# A minibinder for a Bradyrhizobium aminotransferase, side chain by side chain

The target is an aminotransferase from Bradyrhizobium: MNSTTQAGVGFEPDEASDLVNRFPGGYWKYDITDFVLLVNPYFPPQTFLDELKEALPRLITCYPSPNTQMVQLLADALNTPANNLVICNGVAELIPILLGRLGMSIAVPVPTFNPYETSALPGRLSRFFLPPPDFELDVHAYATFARTSGVDAAIVISPNNPTSRMVPHPDLLYLASALRAQQQLLLIDESFIEFSELGRSASLENHLLEFPNVIVLKSLGKIYGACGLRLGYAASANEQLITDIRAAVPTWNVNTFGEFFLSKLPRLAHAAEQSWMRVGRDRDKLYADLRSLDGMRVLKPDANFVFCKLPPHWPDGDVIASTLLKSSRILIRHNGGKTLRNGKRFLRIACRTEADNKLLVEALKGAVD

The starting design is a 75-residue minibinder: FDEFDDFFFDDPAFRFLVQNLKSLLPKSKKNNLDKEEIFDMAIFQLSNYFGDDDDDDDGDDDFKKLLKYFKKLAQ

Predicted structure:
Amino acid sequence: MNSTTQAGVGFEPDEASDLVNRFPGGYWKYDITDFVLLVNPYFPPQTFLDELKEALPRLITCYPSPNTQMVQLLADALNTPANNLVICNGVAELIPILLGRLGMSIAVPVPTFNPYETSALPGRLSRFFLPPPDFELDVHAYATFARTSGVDAAIVISPNNPTSRMVPHPDLLYLASALRAQQQLLLIDESFIEFSELGRSASLENHLLEFPNVIVLKSLGKIYGACGLRLGYAASANEQLITDIRAAVPTWNVNTFGEFFLSKLPRLAHAAEQSWMRVGRDRDKLYADLRSLDGMRVLKPDANFVFCKLPPHWPDGDVIASTLLKSSRILIRHNGGKTLRNGKRFLRIACRTEADNKLLVEALKGAVD
Amino acid sequence: FDEFDDFFFDDPAFRFLVQNLKSLLPKSKKNNLDKEEIFDMAIFQLSNYFGDDDDDDDGDDDFKKLLKYFKKLAQ
Repeated sequence: MNSTTQAGVGFEPDEASDLVNRFPGGYWKYDITDFVLLVNPYFPPQTFLDELKEALPRLITCYPSPNTQMVQLLADALNTPANNLVICNGVAELIPILLGRLGMSIAVPVPTFNPYETSALPGRLSRFFLPPPDFELDVHAYATFARTSGVDAAIVISPNNPTSRMVPHPDLLYLASALRAQQQLLLIDESFIEFSELGRSASLENHLLEFPNVIVLKSLGKIYGACGLRLGYAASANEQLITDIRAAVPTWNVNTFGEFFLSKLPRLAHAAEQSWMRVGRDRDKLYADLRSLDGMRVLKPDANFVFCKLPPHWPDGDVIASTLLKSSRILIRHNGGKTLRNGKRFLRIACRTEADNKLLVEALKGAVD
Repeated sequence: FDEFDDFFFDDPAFRFLVQNLKSLLPKSKKNNLDKEEIFDMAIFQLSNYFGDDDDDDDGDDDFKKLLKYFKKLAQ
């Protein structure tokens, strides 16, 4: 096994404050343990990495296939008609296409994944505030909110970022039906669903023919530990919308590394499922360990991360994050930049390996002593 | 919505809440939406924002001011 991991570059104290507060990413170049980015630590398997290494000279020097051929690779893996799919450079490419290029007006529950808020055109965003302490989505109230706001689409993220809370499947079916009767779309981001107990059995992808107003958005980076490849897709029975999205994606938008991964994906299915079960076990233990900290309120997670409200006597999350980074080289995320009341009193903690999670919990105890 | 000028907008989430509420009233009258339904929506959003946060007694004053304002509009 080739262990060519180069030690990360050290950082100065003012760089530590920047790392804690700036938009996430680029951490691969620092010697840190990253609890911010939400990535499966048990995938892809070494066999895939070895094949990628062997193919590297051709992958970096050649153009990728057209998007239609990559969509077919995905369609075969999902057993879903290619006409119902479009593949992109992660959900991050889909969001500005839908909200910007296509100009959809939207309702979105908050707190949420910030690009759903920042990509909407001026005057085309209606925020639905989720209630503390559990931030559960009341789908009846949300359907009413969507109707009275007059939006083109209501967004749901399930499991939600940052809360890790999943909307129950019967509630999603109700919501899809209510929005259809209101002539409104349901845009549902299911990027974390494989980490949940029910997994893909709870996906609205299983109901696309029943609900032509549903568009499922899905990252492939989180569940497959492949965030560097920048892969995602949309799935819908609304073939005109899929056609419109395809017309908006750039030529060769998915690179050869993404194509290579897609071509191998069917053979990796069992390894992926095993990795998701392992993440689920590690996540449940991390949840239990964080709950054991006196005064910590921890939401029961459905994804590969845990959302916590800090005890009243602890410092704000940005102070704790700074302390952990300086003292232990551990990076965590506070929620001060979210549409969330008192966001600095909340941490979102990615679930890593069991060993890393234990170090995180011990470092938290040390930071507040 | 000059009554909202009295509020200090240090919290981005509170600013967005106020923006939501400001946008509902003029457009709802223009679109003939039910005043009672708009009032119920405003109350629901205010309640969700202020919630059960045991740590923040100061939010009760802002909640009460906004609630009083929207009660006037529902009449």

The site on the target combines a strand (Leu125 to Phe129), a neighboring helix (Ala141 to Ser149) and loops carrying Pro131, Pro132, Thr339 and Arg341. The binder meets it mainly with helices 2 and 3, while an acidic loop reaches the target's Lys309 and Arg341. All structures and binding effects here are model predictions, with no experiment behind them.

Each mutant is built on the current lead, initially the starting design, and compared with it. Substitutions always refer to the binder.

## The target's strand and neighboring helix

The L17N and Q45E mutant is predicted to bind more weakly. In the lead, Leu17 of helix 2 rests on the target's Phe129, while Gln45 of helix 3 lies against Phe128 and Phe129 and hydrogen-bonds to the latter's backbone. The mutant cannot be placed reliably, perhaps because a polar amide and a negative charge suit this aromatic patch poorly.

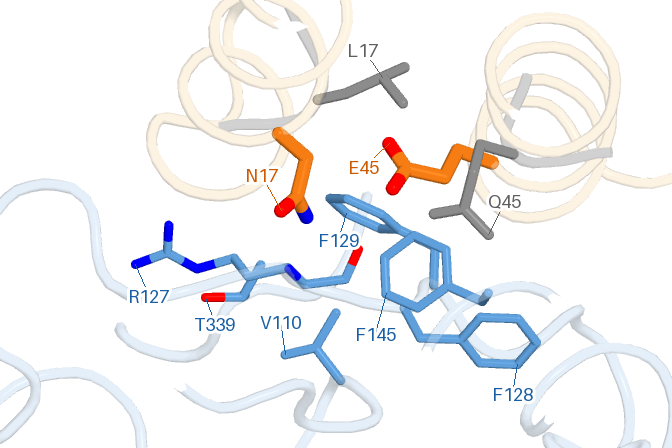
L17N and Q45E overlaid on the earlier pose near target Phe128 and Phe129, with old side chains gray, new ones orange and target residues blue. Here and below, any dashes link polar atoms that lie close in one sampled model; some don't hold up in repeat predictions, and the text doesn't count them.

M41W with G51I comes out far behind in the prediction. Met41 normally fits against the target's Thr144 and Phe145, and Gly51, in the loop after helix 3, skims Pro132. Both replacements add bulk, so crowding is plausible, but the mutant's position is too uncertain to tell.

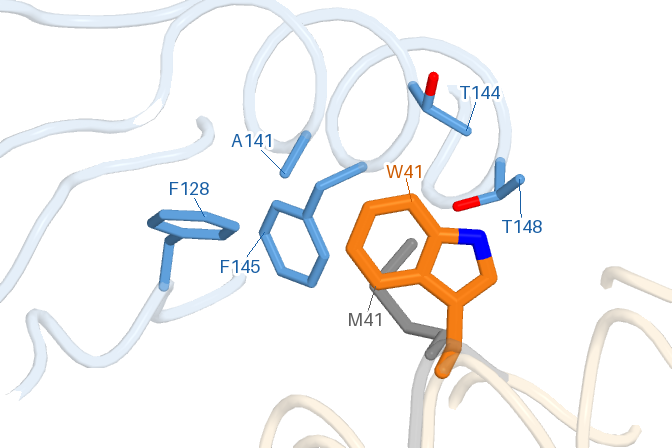
M41W with target Ala141, Thr144 and Phe145.

F16H with N20S is computed to be favorable. His16 keeps the phenylalanine's contact with the target's Arg127 and Thr339 and adds hydrogen bonds to both, suggesting that a polar ring suits these polar neighbors. Ser20 makes less contact with Arg127 than asparagine did but still bonds to its backbone. The binder's Gln45 also gains a bond to that backbone, while losing its packing against Phe129. This pair becomes the current lead.

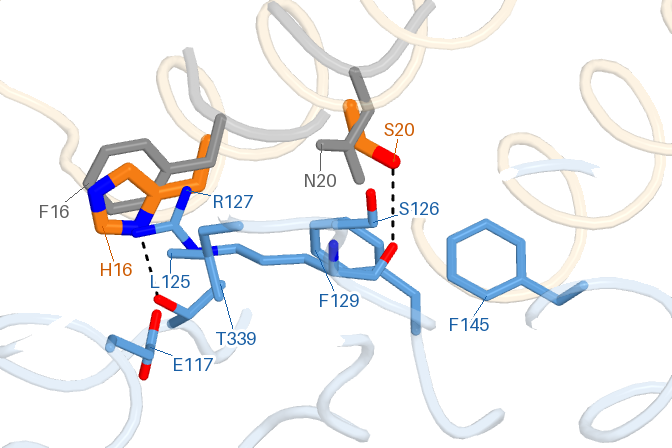
F16H and N20S with target Arg127, Phe129 and Thr339.

L24Y with D61K is predicted to bind more tightly. Leu24 of helix 2 hardly reached the target's Phe145, whereas tyrosine lies against Phe145 and Thr148 and hydrogen-bonds to the threonine. Position 61, in helix 4, has no lasting target contact either way, so tyrosine is the likelier contributor. The binder's Ile38 and Met41 gain contacts on the same target helix, though Asp53 loses its salt bridge to Lys309. Both substitutions are carried forward.

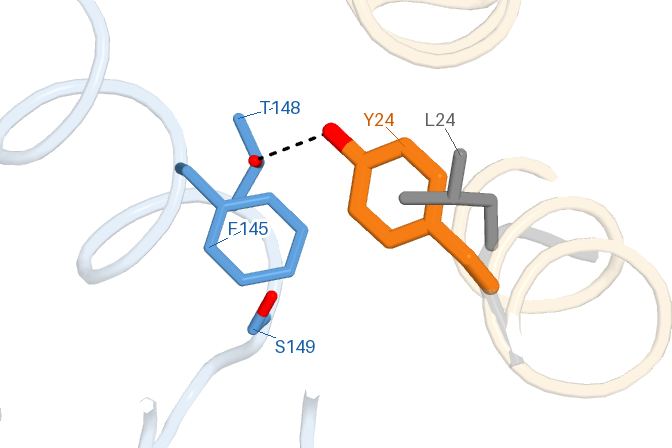
L24Y with target Phe145, Thr148 and Ser149.

## Along the binder's helix 3

F44Y with F50M is computed to be strongly unfavorable. The lead's Phe44 sits against the target's Phe128 and Ala141, and Phe50 lies along Arg341, bonding to it through the binder's backbone. An added hydroxyl may not fit at 44, or Arg341 may prefer a flat ring to methionine. No dependable pose emerges to settle it.

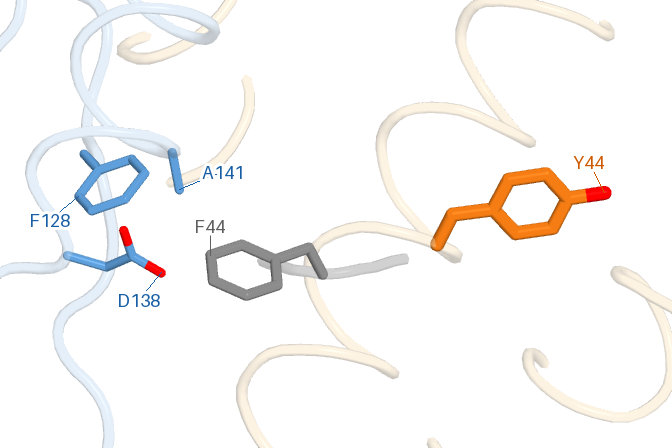
F44Y overlaid on the earlier pose beside target Phe128, Asp138 and Ala141.

The prediction puts D11N with N48D far behind. Asp11, in the loop before helix 2, only grazes target residues 340 to 342. Asn48 touches Phe129 and Pro131 and hydrogen-bonds to the Phe129 backbone. Aspartate has a similar shape but no side-chain hydrogen to donate, which could explain why the mutant finds no clear placement.

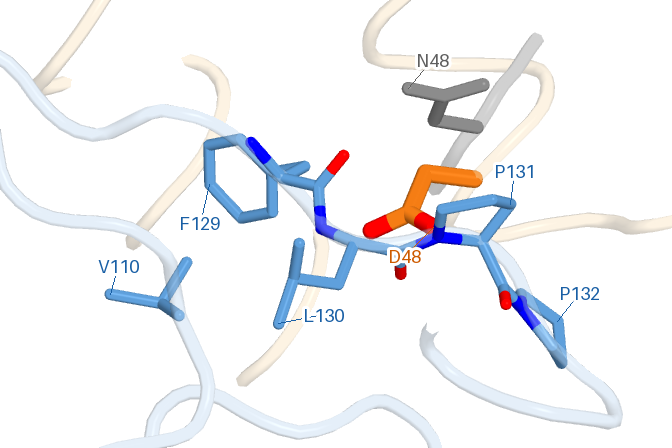
N48D overlaid on the earlier pose near target Phe129 and Pro131.

N48F with Y49Q is predicted to bind much more weakly. Phenylalanine also lacks the hydrogen-bonding amide of Asn48, and glutamine removes the Tyr49 ring that spans the target's Phe129 and Arg341. The resulting complex is too uncertain to read, and either loss could be responsible.

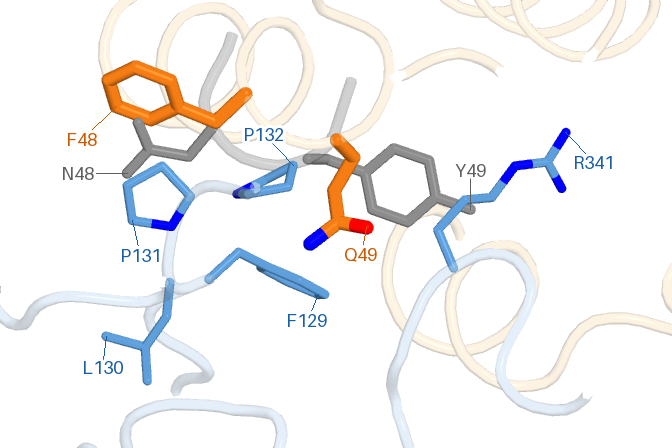
N48F and Y49Q with target Phe129, Pro131 and Arg341.

## Around helix 2 and the loop before it

H16F with L17A comes out well behind in the prediction. The restored Phe16 loses histidine's hydrogen bond to the target's Thr339 and now only brushes it and Arg127. Ala17 still meets Phe129, but offers less hydrophobic surface than leucine. New contacts from the binder's Ser20 to Arg127 and Leu21 to Phe129 apparently do not compensate.

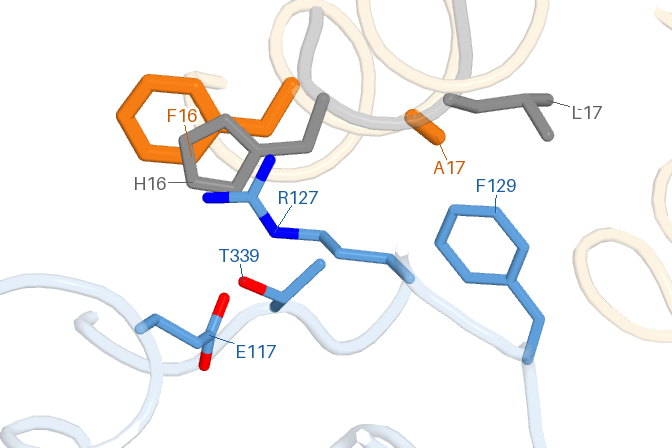
H16F and L17A with target Arg127, Phe129 and Thr339.

D11F with F44I is computed to be unfavorable. Phe11 gives up the aspartate's marginal contact, and Ile44 no longer holds against the target's Phe128 and Ala141. The shorter, branched side chain probably cannot reach as the ring did. Asp53 recovers its salt bridge to the target's Lys309, yet the mutant still trails.

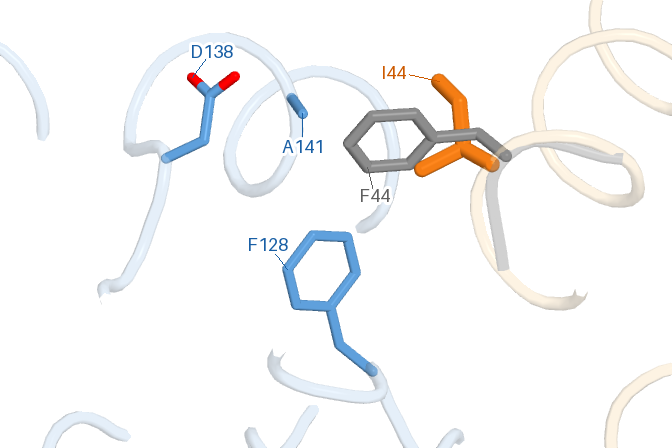
F44I with target Phe128, Asp138 and Ala141.

H16I with Q45L is predicted to weaken binding greatly. In the lead, His16 hydrogen-bonds to the target's Thr339, and Gln45 to the Phe129 backbone. Neither hydrocarbon side chain can make such bonds, a plausible reason why the model cannot seat this mutant with any certainty.

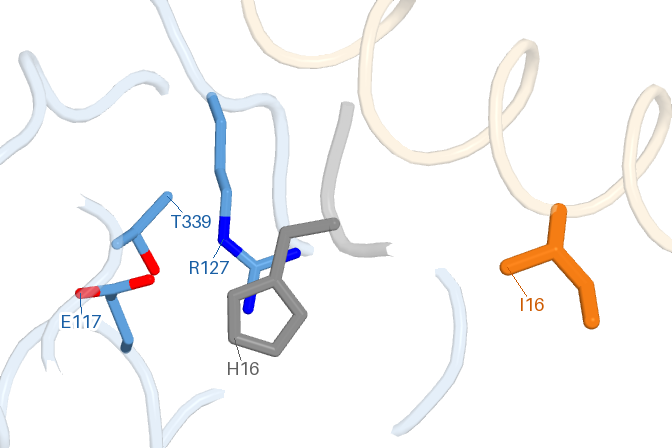
H16I overlaid on the earlier pose near target Arg127 and Thr339.

D11K with S20A falls far behind in the prediction. Both original residues touch the target only lightly in the lead, Asp11 near Arg341 and Ser20 near Arg127 and Phe129. Lysine might repel Arg341, and alanine removes a hydroxyl, but the mutant has no trustworthy pose and these faint contacts do not explain so large a drop.

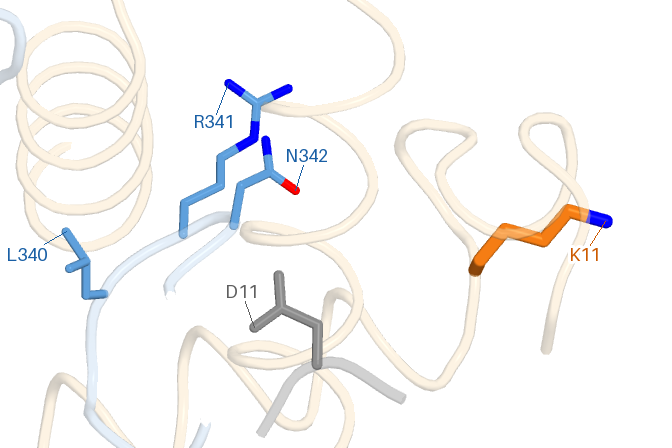
D11K overlaid on the earlier pose near target Leu340, Arg341 and Asn342.

## The edges, at Pro132 and Thr148

D52N with G59L is predicted to bind more weakly. Asn52 skims the target's Pro132, as aspartate did, and also Pro133. Leu59, in helix 4, loses glycine's faint contact with Arg341. Farther away, the binder's Tyr24 slips off Phe145, and Glu37 and Ile38 off Thr148, so a shift of the whole binder may matter more than either local change.

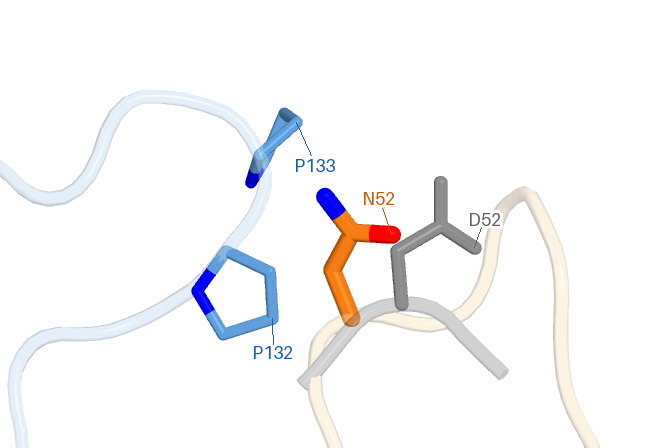
D52N with target Pro132 and Pro133.

K27H with F50Y is computed to be unfavorable. His27, on helix 2, still touches the target's Ser149 but loses lysine's hydrogen bond to its backbone, perhaps for lack of reach. Tyr50 preserves phenylalanine's contacts with Arg341. The binder gains contacts with Arg127, Lys309 and Arg341 elsewhere, while Tyr24 leaves Thr148 and Met41 leaves Ala141, again loosening the modelled hold on the target helix.

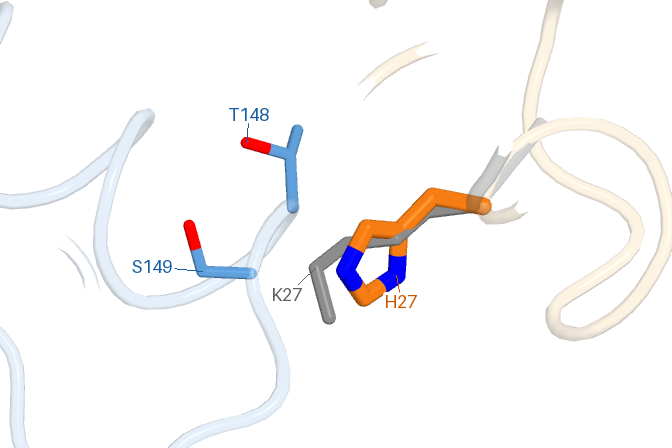
K27H with target Thr148 and Ser149.

S28A with G51A comes out ahead in the prediction. Ala51 settles against the target's Pro132, which glycine only skimmed. A methyl group may fit where isoleucine, tried earlier with M41W, is too large. Position 28 makes no lasting target contact before or after, though alanine could steady helix 2. This mutant is the new lead.

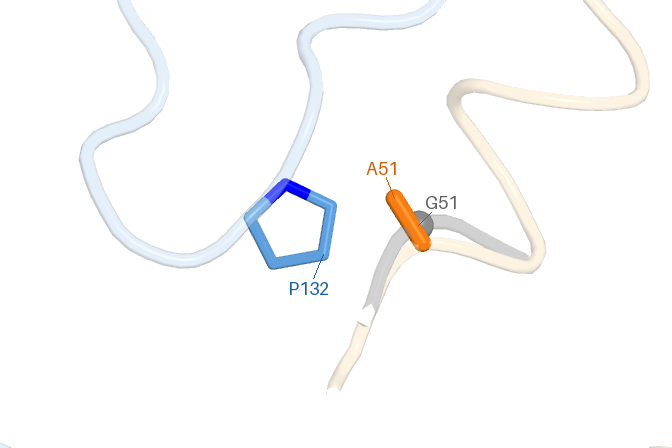
G51A with target Pro132.

L33A with D52G is predicted to bind more tightly, and both substitutions are kept. Ala33, in the loop between helices 2 and 3, rests on the target's Thr148, which leucine hardly met. The smaller side chain may allow a closer approach: the binder's Ala28 now forms a backbone-to-backbone hydrogen bond with Thr148, and Lys27 bonds to Ser126 and the Leu125 backbone.

There are costs. In the preceding lead, Asp52 lay against Pro132 and formed salt bridges with the target's Arg297 and Lys309, whereas glycine keeps only a glancing contact with Pro132. The binder's Glu37 and Ile38 also lose their packing against Thr148, and Met41 against Ala141.

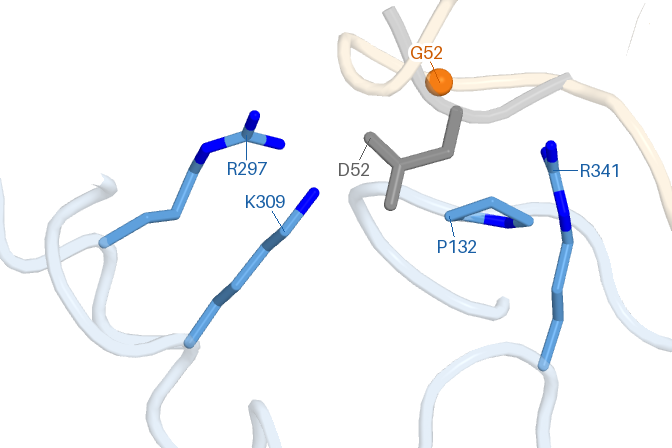
D52G with target Pro132, Arg297 and Lys309.

## What the target wants

The best design carries F16H, N20S, L24Y, S28A, L33A, G51A, D52G and D61K. It comes out far ahead of the start in the prediction, with a confidently modelled interface: FDEFDDFFFDDPAFRHLVQSLKSYLPKAKKNNADKEEIFDMAIFQLSNYFAGDDDDDDGDKDFKKLLKYFKKLAQ

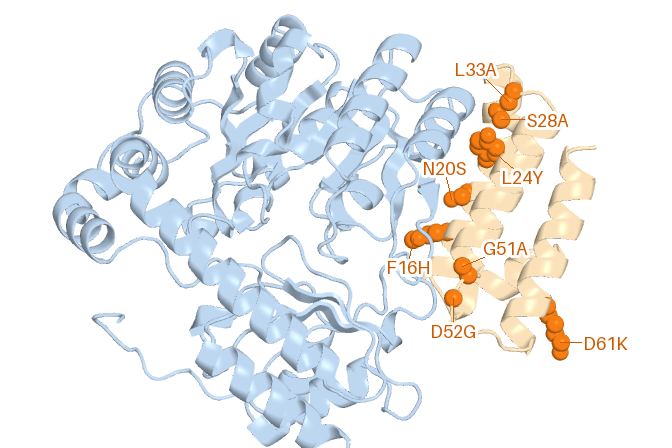
The final complex, with the target pale blue, the binder pale orange and side chains that differ from the start as orange spheres.

Because substitutions came in pairs, individual preferences remain inferences. Along the target's strand, the predictions favor hydrogen-bonding side chains beside hydrophobic ones. The binder's His16 engages Arg127 and Thr339, the amides of Gln45 and Asn48 bond to the strand's backbone, and Leu17, Phe44 and Tyr49 cover Phe128 and Phe129. An aromatic ring at binder position 50 lies along Arg341.

At the target's helix, they favor Tyr24 for a ring and hydroxyl against Phe145 and Thr148, flexible Met41 against Thr144 and Phe145, and Glu37 paired with Arg147. Long, polar Lys27 reaches both Ser149 and the strand. Small side chains suit the binder's loops, with Ala33 at Thr148 and Ala51 at Pro132.

The predictions argue against acids or hydrocarbons in place of the amides at binder positions 45 and 48, against shrinking Leu17 or replacing Phe44, and against bulk at 41 and 51. Peripheral salt bridges appear less important, since both mutants that regain the one from Asp53 to the target's Lys309 still come out behind.